An arginine on a strand of human BolA-like protein 3, the target, stood out in the binding site, offering both a positive charge and a long side chain to pack against. The starting design, a 68-residue minibinder, paired its third strand with this target strand and touched the neighbouring helical surface.

Target sequence: MAAWSPAAAAPLLRGIRGLPLHHRMFATQTEGELRVTQILKEKFPRATAIKVTDISGGCGAMYEIKIESEEFKEKRTVQQHQMVNQALKEEIKEMHGLRIFTSVPKR

Starting binder: GTLRVVPYRLEDPDYRDYLFFVLYDENDRPEESLILRIPEDGESAEETLKRYLRYLGLPFDGIELEEQ

The two are predicted to dock like this:
């Protein structure tokens, strides 16, 4: 079961025009995206997936974090998100916000 | 539709200038959270949340902000 709800405002069926140009996931990663990713890898060594996206146009003001980790097992979602908050507490000082999604591996 | 949002307290002092919201989907399952910096201009927590939802392009007709 996917961790993300169909109620999220995601453009899931945009293939008709051929180019999802509003998604810049494959162009380049910013230095901020790489740095946050590395911190999350260090704080969650059992993570199975980490995706960090600058959602502020590259300014580093706001990041979307998607992380799947065994460390989230048997914790309520709020607790899982608090673990991510705690991991990034130094980095948040230079940001306006975070958007956080967490999931537990099925295995 | 109306978004159901639950604010939570952040206990770490490094987050005293931030709001923490958990957003729930239509099946009352937690979907995501937002950590948002408190603005200096006296904007309410709800208005701050709405401003960021609009910035992120997340549609809503209203917000049910729940305290529990």
């Amino acid at each position: 079961m996917a961790a993300w709800s169909p109620a999220a405002a995601a453009p899931l069926l945009r293939g008709i025009r051929g180019l999802p140009l509003h998604h810049r996931m494959f162009a380049t990663q910013t230095e901020g995206e790489l740095r946050v990713t590395q911190i999350l890898k260090e704080k969650f060594p059992r993570a199975t997936a980490i995706k960090v996206t600058d959602i502020s146009g590259g300014c580093g003001a706001m990041y979307e974090i998607k992380i799947e980790s065994e460390e989230f097992k048997e914790k309520r979602t709020v607790q899982q998100h608090q673990m991510v908050n705690q991991a990034l507490k130094e980095e948040i000082k230079e940001m306006h916000g975070l958007r956080i999604f967490t999931s537990v591996p099925k295995r | 539709g109306t978004l159901r949002v639950v604010p939570y307290r952040l206990e770490d002092p490094d987050y005293r200038d931030y709001l923490f919201f958990v957003l729930y989907d239509e099946n009352d399952r937690p979907e995501e959270s937002l950590i948002l910096r408190i603005p200096e201009d006296g904007e309410s927590a709800e208005e701050t949340l709405k401003r960021y939802l609009r910035y992120l392009g997340l549609p809503f007709d209203g917000i049910e902000l729940e305290e529990q």

All structures and binding changes here were computed, and none was measured at the bench. Each step made substitutions in the best binder so far, the incumbent.

## Step 1: positions 8, 18 and 56

The bottom line on tyrosine 8 to arginine, tyrosine 18 to arginine and leucine 56 to phenylalanine was improved predicted binding. On the second strand, Arg18 kept the tyrosine's hydrogen bonds to the target backbone at Ile92 and Met95 and added Lys93, as suits a side chain rich in donors. Phe56 exchanged target Met62 for Arg99, while Arg8 largely let go of target Val78. All three were carried forward, their separate effects unresolved.

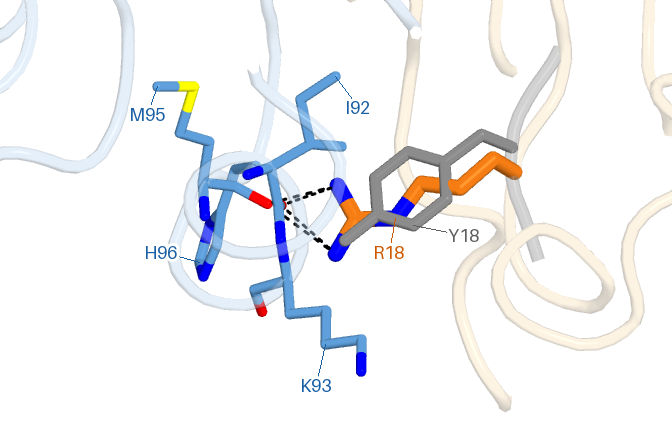
Tyrosine 18 to arginine, with the old side chain gray, the new one orange and target Ile92, Lys93, Met95 and His96 blue. In every panel, a dashed line is a polar contact in that particular model; some don't hold up in repeat predictions, and the text doesn't count them.

## Step 2: positions 30 and 55

For proline 30 to asparagine and tyrosine 55 to valine, predicted affinity was about flat. Loop residue Asn30 still touched target Thr77 but lost Val78. In the helix, Val55 gave up the tyrosine's hydrogen bond to the target's Ile55 backbone and packed against Trp4 and Met62, suggesting that this bond was dispensable. The incumbent stayed.

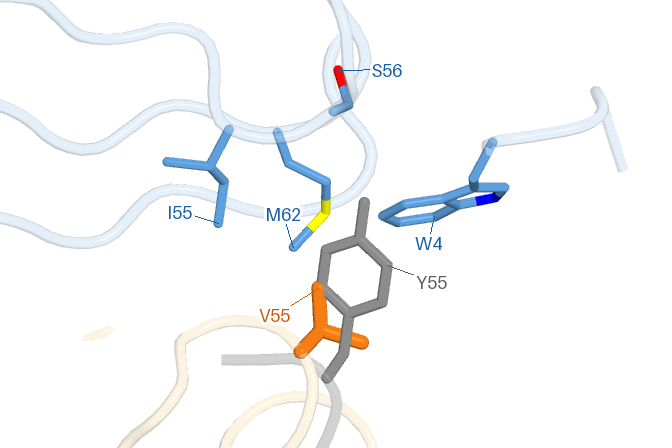
Tyrosine 55 to valine, with target Trp4, Ile55, Ser56 and Met62.

## Step 3: positions 30, 32 and 34

Carrying proline 30 to lysine, glutamate 32 to tryptophan and leucine 34 to glutamate, the binder was essentially unchanged in predicted binding. Trp32 lay against target Arg99 and Phe101, and the salt bridge to Arg99 passed along the binder's third strand to Glu34, perhaps compensating. Lys30 lost the proline's contacts with target Thr77 and Val78. Nothing was kept.

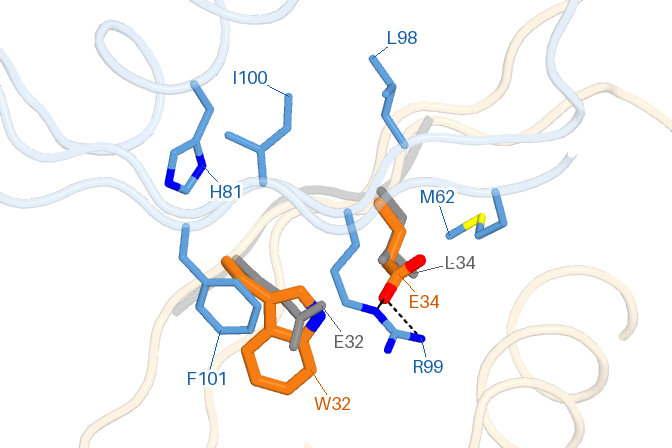
Glutamate 32 to tryptophan and leucine 34 to glutamate, near target Arg99 and Phe101.

## Step 4: positions 15, 35 and 37

The verdict on tyrosine 15 to phenylalanine, isoleucine 35 to leucine and arginine 37 to proline was little change in modelled binding. Phe15 preserved the ring's packing without its hydrogen bonds to target Asn85, and Leu35 packed only against target Ile92. Proline, which has no backbone NH, ended position 37's hydrogen bonding with target His96. New bonds elsewhere, including binder Arg18 to that histidine's backbone, may have offset the losses. The incumbent remained.

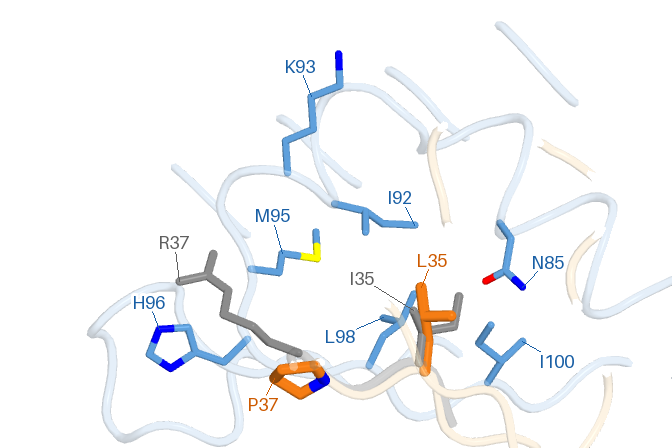
Isoleucine 35 to leucine and arginine 37 to proline, with target Ile92, His96 and Leu98.

## Step 5: positions 24 and 52

With tyrosine 24 to tryptophan and tyrosine 52 to leucine, predicted affinity went sharply down. From the helix, Tyr52 had rested against target Met62 and His96 and hydrogen-bonded to the latter's backbone, whereas Tyr24 had only grazed target Val78. The variant could not be placed reliably on the target, so blaming the loss of Tyr52 was plausible but uncertain. Both were discarded.

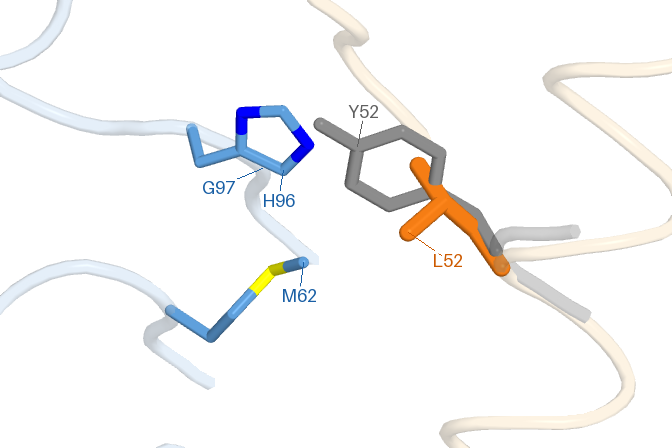
Tyrosine 52 to leucine, with target Met62, His96 and Gly97.

## Step 6: positions 33 and 55

Bearing serine 33 to valine and tyrosine 55 to phenylalanine, the binder was severely impaired in predicted binding. Val33 maintained backbone pairing with target Ile100 but lost the serine's hydrogen bond to target His81. A branched, nonpolar group may fit poorly beside that histidine. Phe55 also made no lasting contact with the target, so either change could have contributed. Neither was retained.

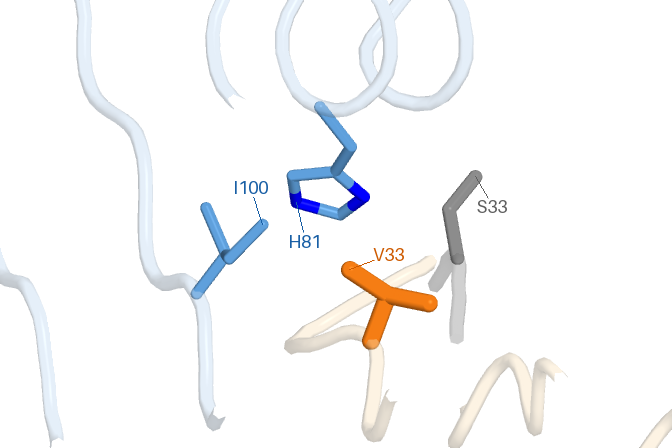
Serine 33 to valine, beside target His81 and Ile100.

## Step 7: positions 10 and 14

The net result of leucine 10 to valine and aspartate 14 to tyrosine was slightly improved predicted binding. In the binder's loop, Asp14 had formed salt bridges with target Lys89 and Lys93 but sat near the like-charged Glu90. Tyr14 packed against all three and hydrogen-bonded to Glu90, possibly relieving repulsion. Val10 lost a marginal contact with target Asn85. This variant became the incumbent.

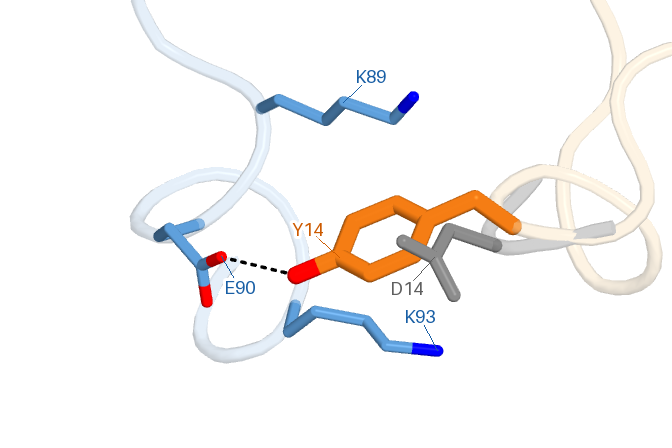
Aspartate 14 to tyrosine, with target Lys89, Glu90 and Lys93.

## Step 8: positions 36 and 52

For leucine 36 to threonine and tyrosine 52 to histidine, computed affinity was far down. The shorter His52 reached target Met62 but no longer His96 or Gly97, and the hydrogen bond to the backbone disappeared, again hinting that tyrosine's reach mattered. Thr36, like the leucine, only skimmed the target, though its polarity may have disturbed the binder's own packing. The incumbent stood.

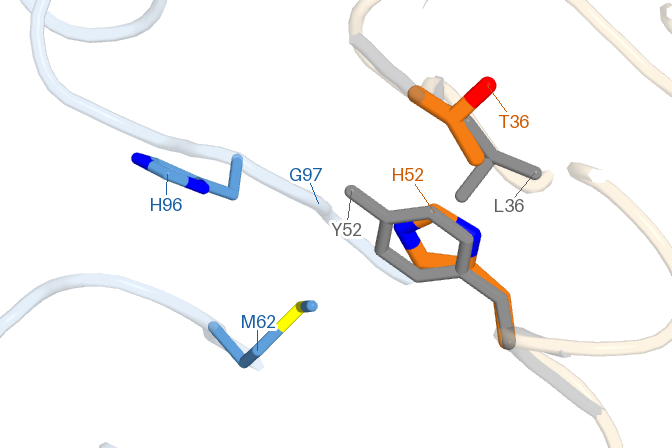
Tyrosine 52 to histidine and leucine 36 to threonine, with target Met62, His96 and Gly97.

## Step 9: positions 32 and 36

Carrying glutamate 32 to glutamine and leucine 36 to serine, the binder fell far below the incumbent in predicted binding. Gln32 replaced the salt bridge to target Arg99 with a hydrogen bond, and the binder's Asp12 and Tyr14 lost their hold on target Lys89. Ser36 hardly met the target, but another large drop with a polar residue there suggested a role in the fold. The pair was dropped.

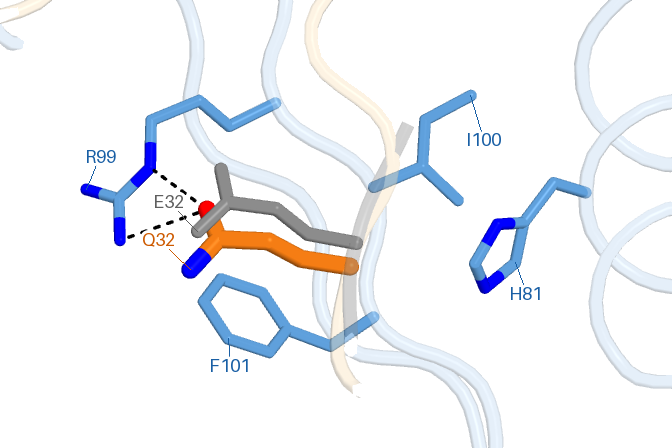
Glutamate 32 to glutamine, near target Arg99 and Phe101.

## Step 10: positions 14, 35 and 58

The bottom line on tyrosine 14 to aspartate, isoleucine 35 to leucine and leucine 58 to isoleucine was a slight predicted gain. Asp14 restored the salt bridge with target Lys89, and Ile58 settled against target Arg99, which the leucine had only brushed. Leu35 kept its backbone pairing with target Leu98, although its packing narrowed to Ile92. All three were adopted, so tyrosine at 14 appeared unnecessary in this setting.

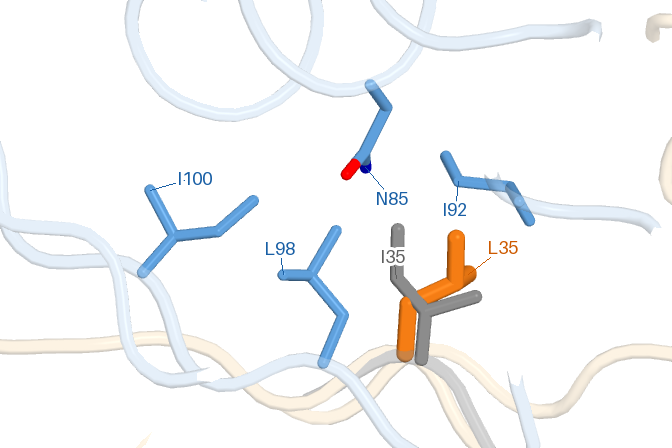
Isoleucine 35 to leucine, with target Asn85, Ile92, Leu98 and Ile100.

## Step 11: positions 15 and 36

With tyrosine 15 to phenylalanine and leucine 36 to valine, predicted affinity went up. Phe15 shed a hydrogen bond to the target's Asn85 backbone but added the nonpolar Ile92 to its packing against Asn85 and Lys89. Val36 stayed hydrophobic and at the fringe of the interface. Phe15 had also appeared in the level result of step 4, so any benefit may have depended on context. Both entered the incumbent.

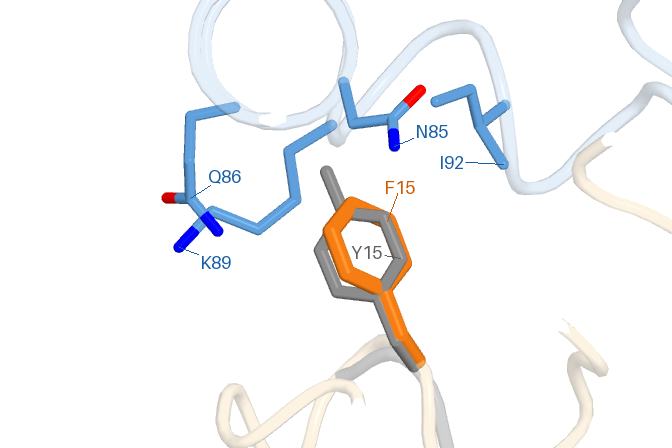
Tyrosine 15 to phenylalanine, with the old binder laid onto the new pose beside target Asn85, Gln86, Lys89 and Ile92.

## Step 12: positions 15, 32 and 35

Given phenylalanine 15 to aspartate, glutamate 32 to tryptophan and leucine 35 to valine, the binder was impaired in modelled binding. Asp15 offered only a hydrogen bond to target Asn85, and neither it nor the shorter Val35 reached target Ile92. Trp32 removed the salt bridge to target Arg99, this time with no binder Glu34 to replace it. Either loss could have explained the decline, and the incumbent stayed.

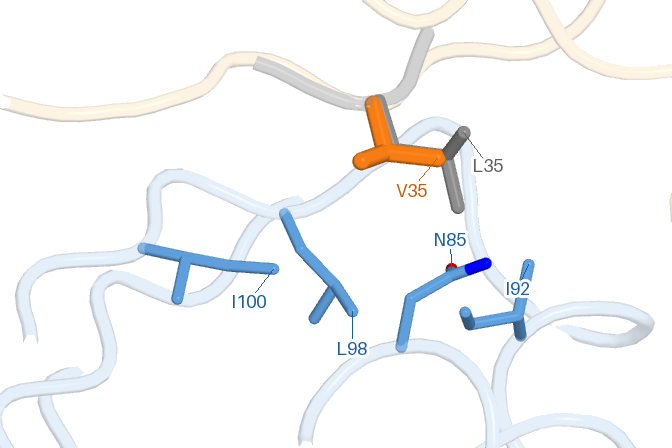
Leucine 35 to valine, with target Asn85, Ile92, Leu98 and Ile100.

## Step 13: positions 37 and 55

The verdict on arginine 37 to proline and tyrosine 55 to phenylalanine was poorer predicted binding. Arg37 had hydrogen-bonded to the target's Lys93, Met95 and His96, while Pro37 merely leaned on His96. Phe55 widened its packing from target Met62 to Ile55 and Ser56. Proline had been tolerated in step 4, but the arginine's network was now broader and perhaps costlier to lose. Neither was kept.

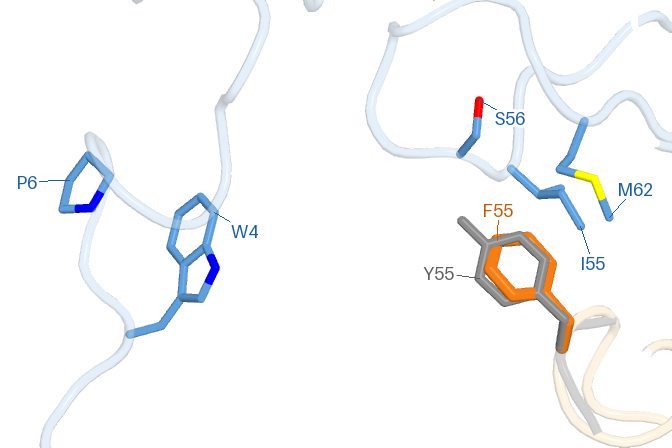
Tyrosine 55 to phenylalanine, near target Ile55, Ser56 and Met62.

## Step 14: positions 7 and 10

For proline 7 to tyrosine and valine 10 to leucine, computed affinity was up. Position 7 had no persistent target contact before or after, and Leu10 scarcely reached target Gln82, so their own contacts did not explain the gain. Removing proline may have regularized the binder's first strand; elsewhere, its Phe20 and Pro30 gained packing against target Val78. Both substitutions were carried forward.

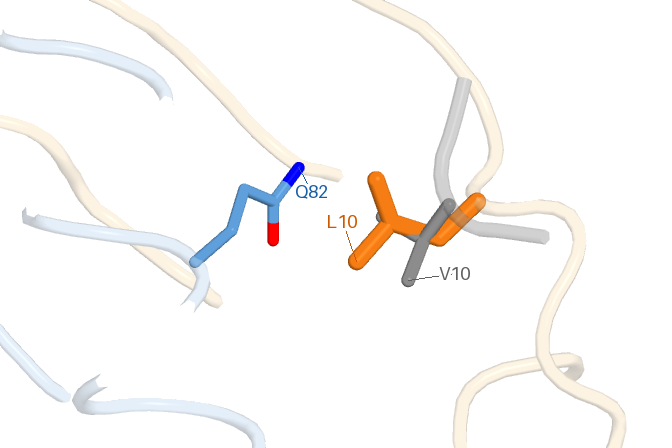
Valine 10 to leucine, beside target Gln82.

## Step 15: positions 10, 18 and 32

Carrying leucine 10 to phenylalanine, arginine 18 to tyrosine and glutamate 32 to serine, the binder roughly matched the incumbent in predicted binding. Phe10 remained peripheral, and Tyr18 bonded to the target backbone at Ile92 but no longer Met95. Ser32 hydrogen-bonded to target Arg99 and still touched Phe101, suggesting that a salt bridge was not essential there. The incumbent was retained.

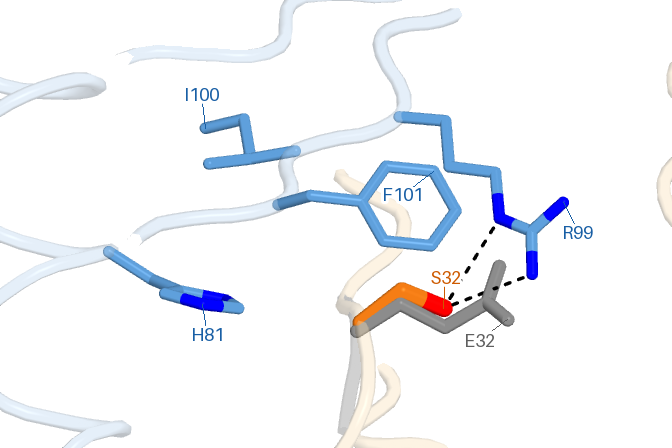
Glutamate 32 to serine, near target Arg99 and Phe101.

## Step 16: positions 15, 18 and 28

The net result of phenylalanine 15 to leucine, arginine 18 to tyrosine and aspartate 28 to glycine was weaker predicted binding. Leu15 lost target Ile92, Tyr18 preserved the arginine's contacts, and position 28 stayed out of the interface. The binder's Tyr52 also disengaged from target His96. Losing the ring at 15 was a plausible cause, though it was not isolated. None was adopted.

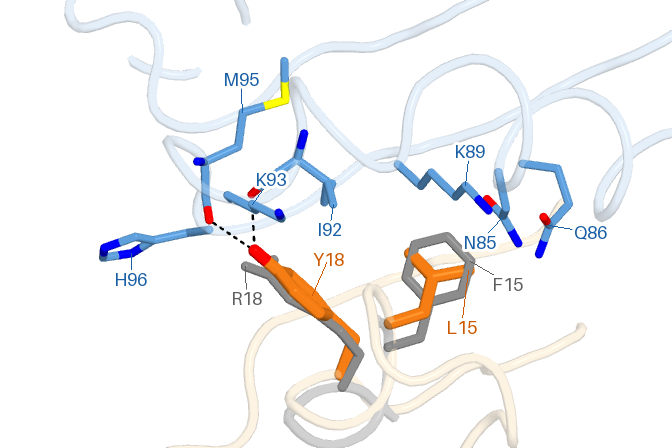
Arginine 18 to tyrosine and phenylalanine 15 to leucine, with target Asn85, Lys89, Ile92 and Met95.

## The final design and what the target favored

The variant from step 14 was the overall best, with a confidently modelled interface and predicted binding far better than the start's.

Final binder: GTLRVVYRRLEDPDFRDRLFFVLYDENDRPEESLLVRIPEDGESAEETLKRYLRYFGIPFDGIELEEQ

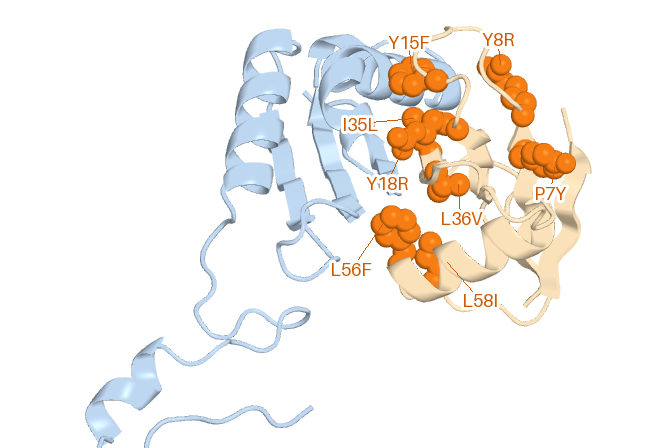
The whole final complex, with the target pale blue, the binder pale orange and side chains that differ from the start as orange spheres.

Because substitutions always came in groups, preferences at single positions remained inferences. The predictions favored a binder strand whose positions 33, 35 and 37 paired with the backbone of target Ile100, Leu98 and His96. Along it, they favored a small hydrogen-bonding serine at 33 for target His81, leucine or isoleucine at 35, a nonpolar residue at 36 and arginine at 37. Target Arg99 accepted an acidic or small polar partner, with the binder's hydrophobic Phe56 and Ile58 alongside.

Around that strand, the predictions favored an aromatic ring at binder position 15 reaching target Ile92, a long hydrogen-bond donor at 18 for the nearby target backbone, and tyrosine at 52 spanning target Met62 and His96. The binder changes they argued against were shorter side chains at 52, valine at 33, polar residues at 36, loss of the ring at 15 and, less consistently, proline at 37.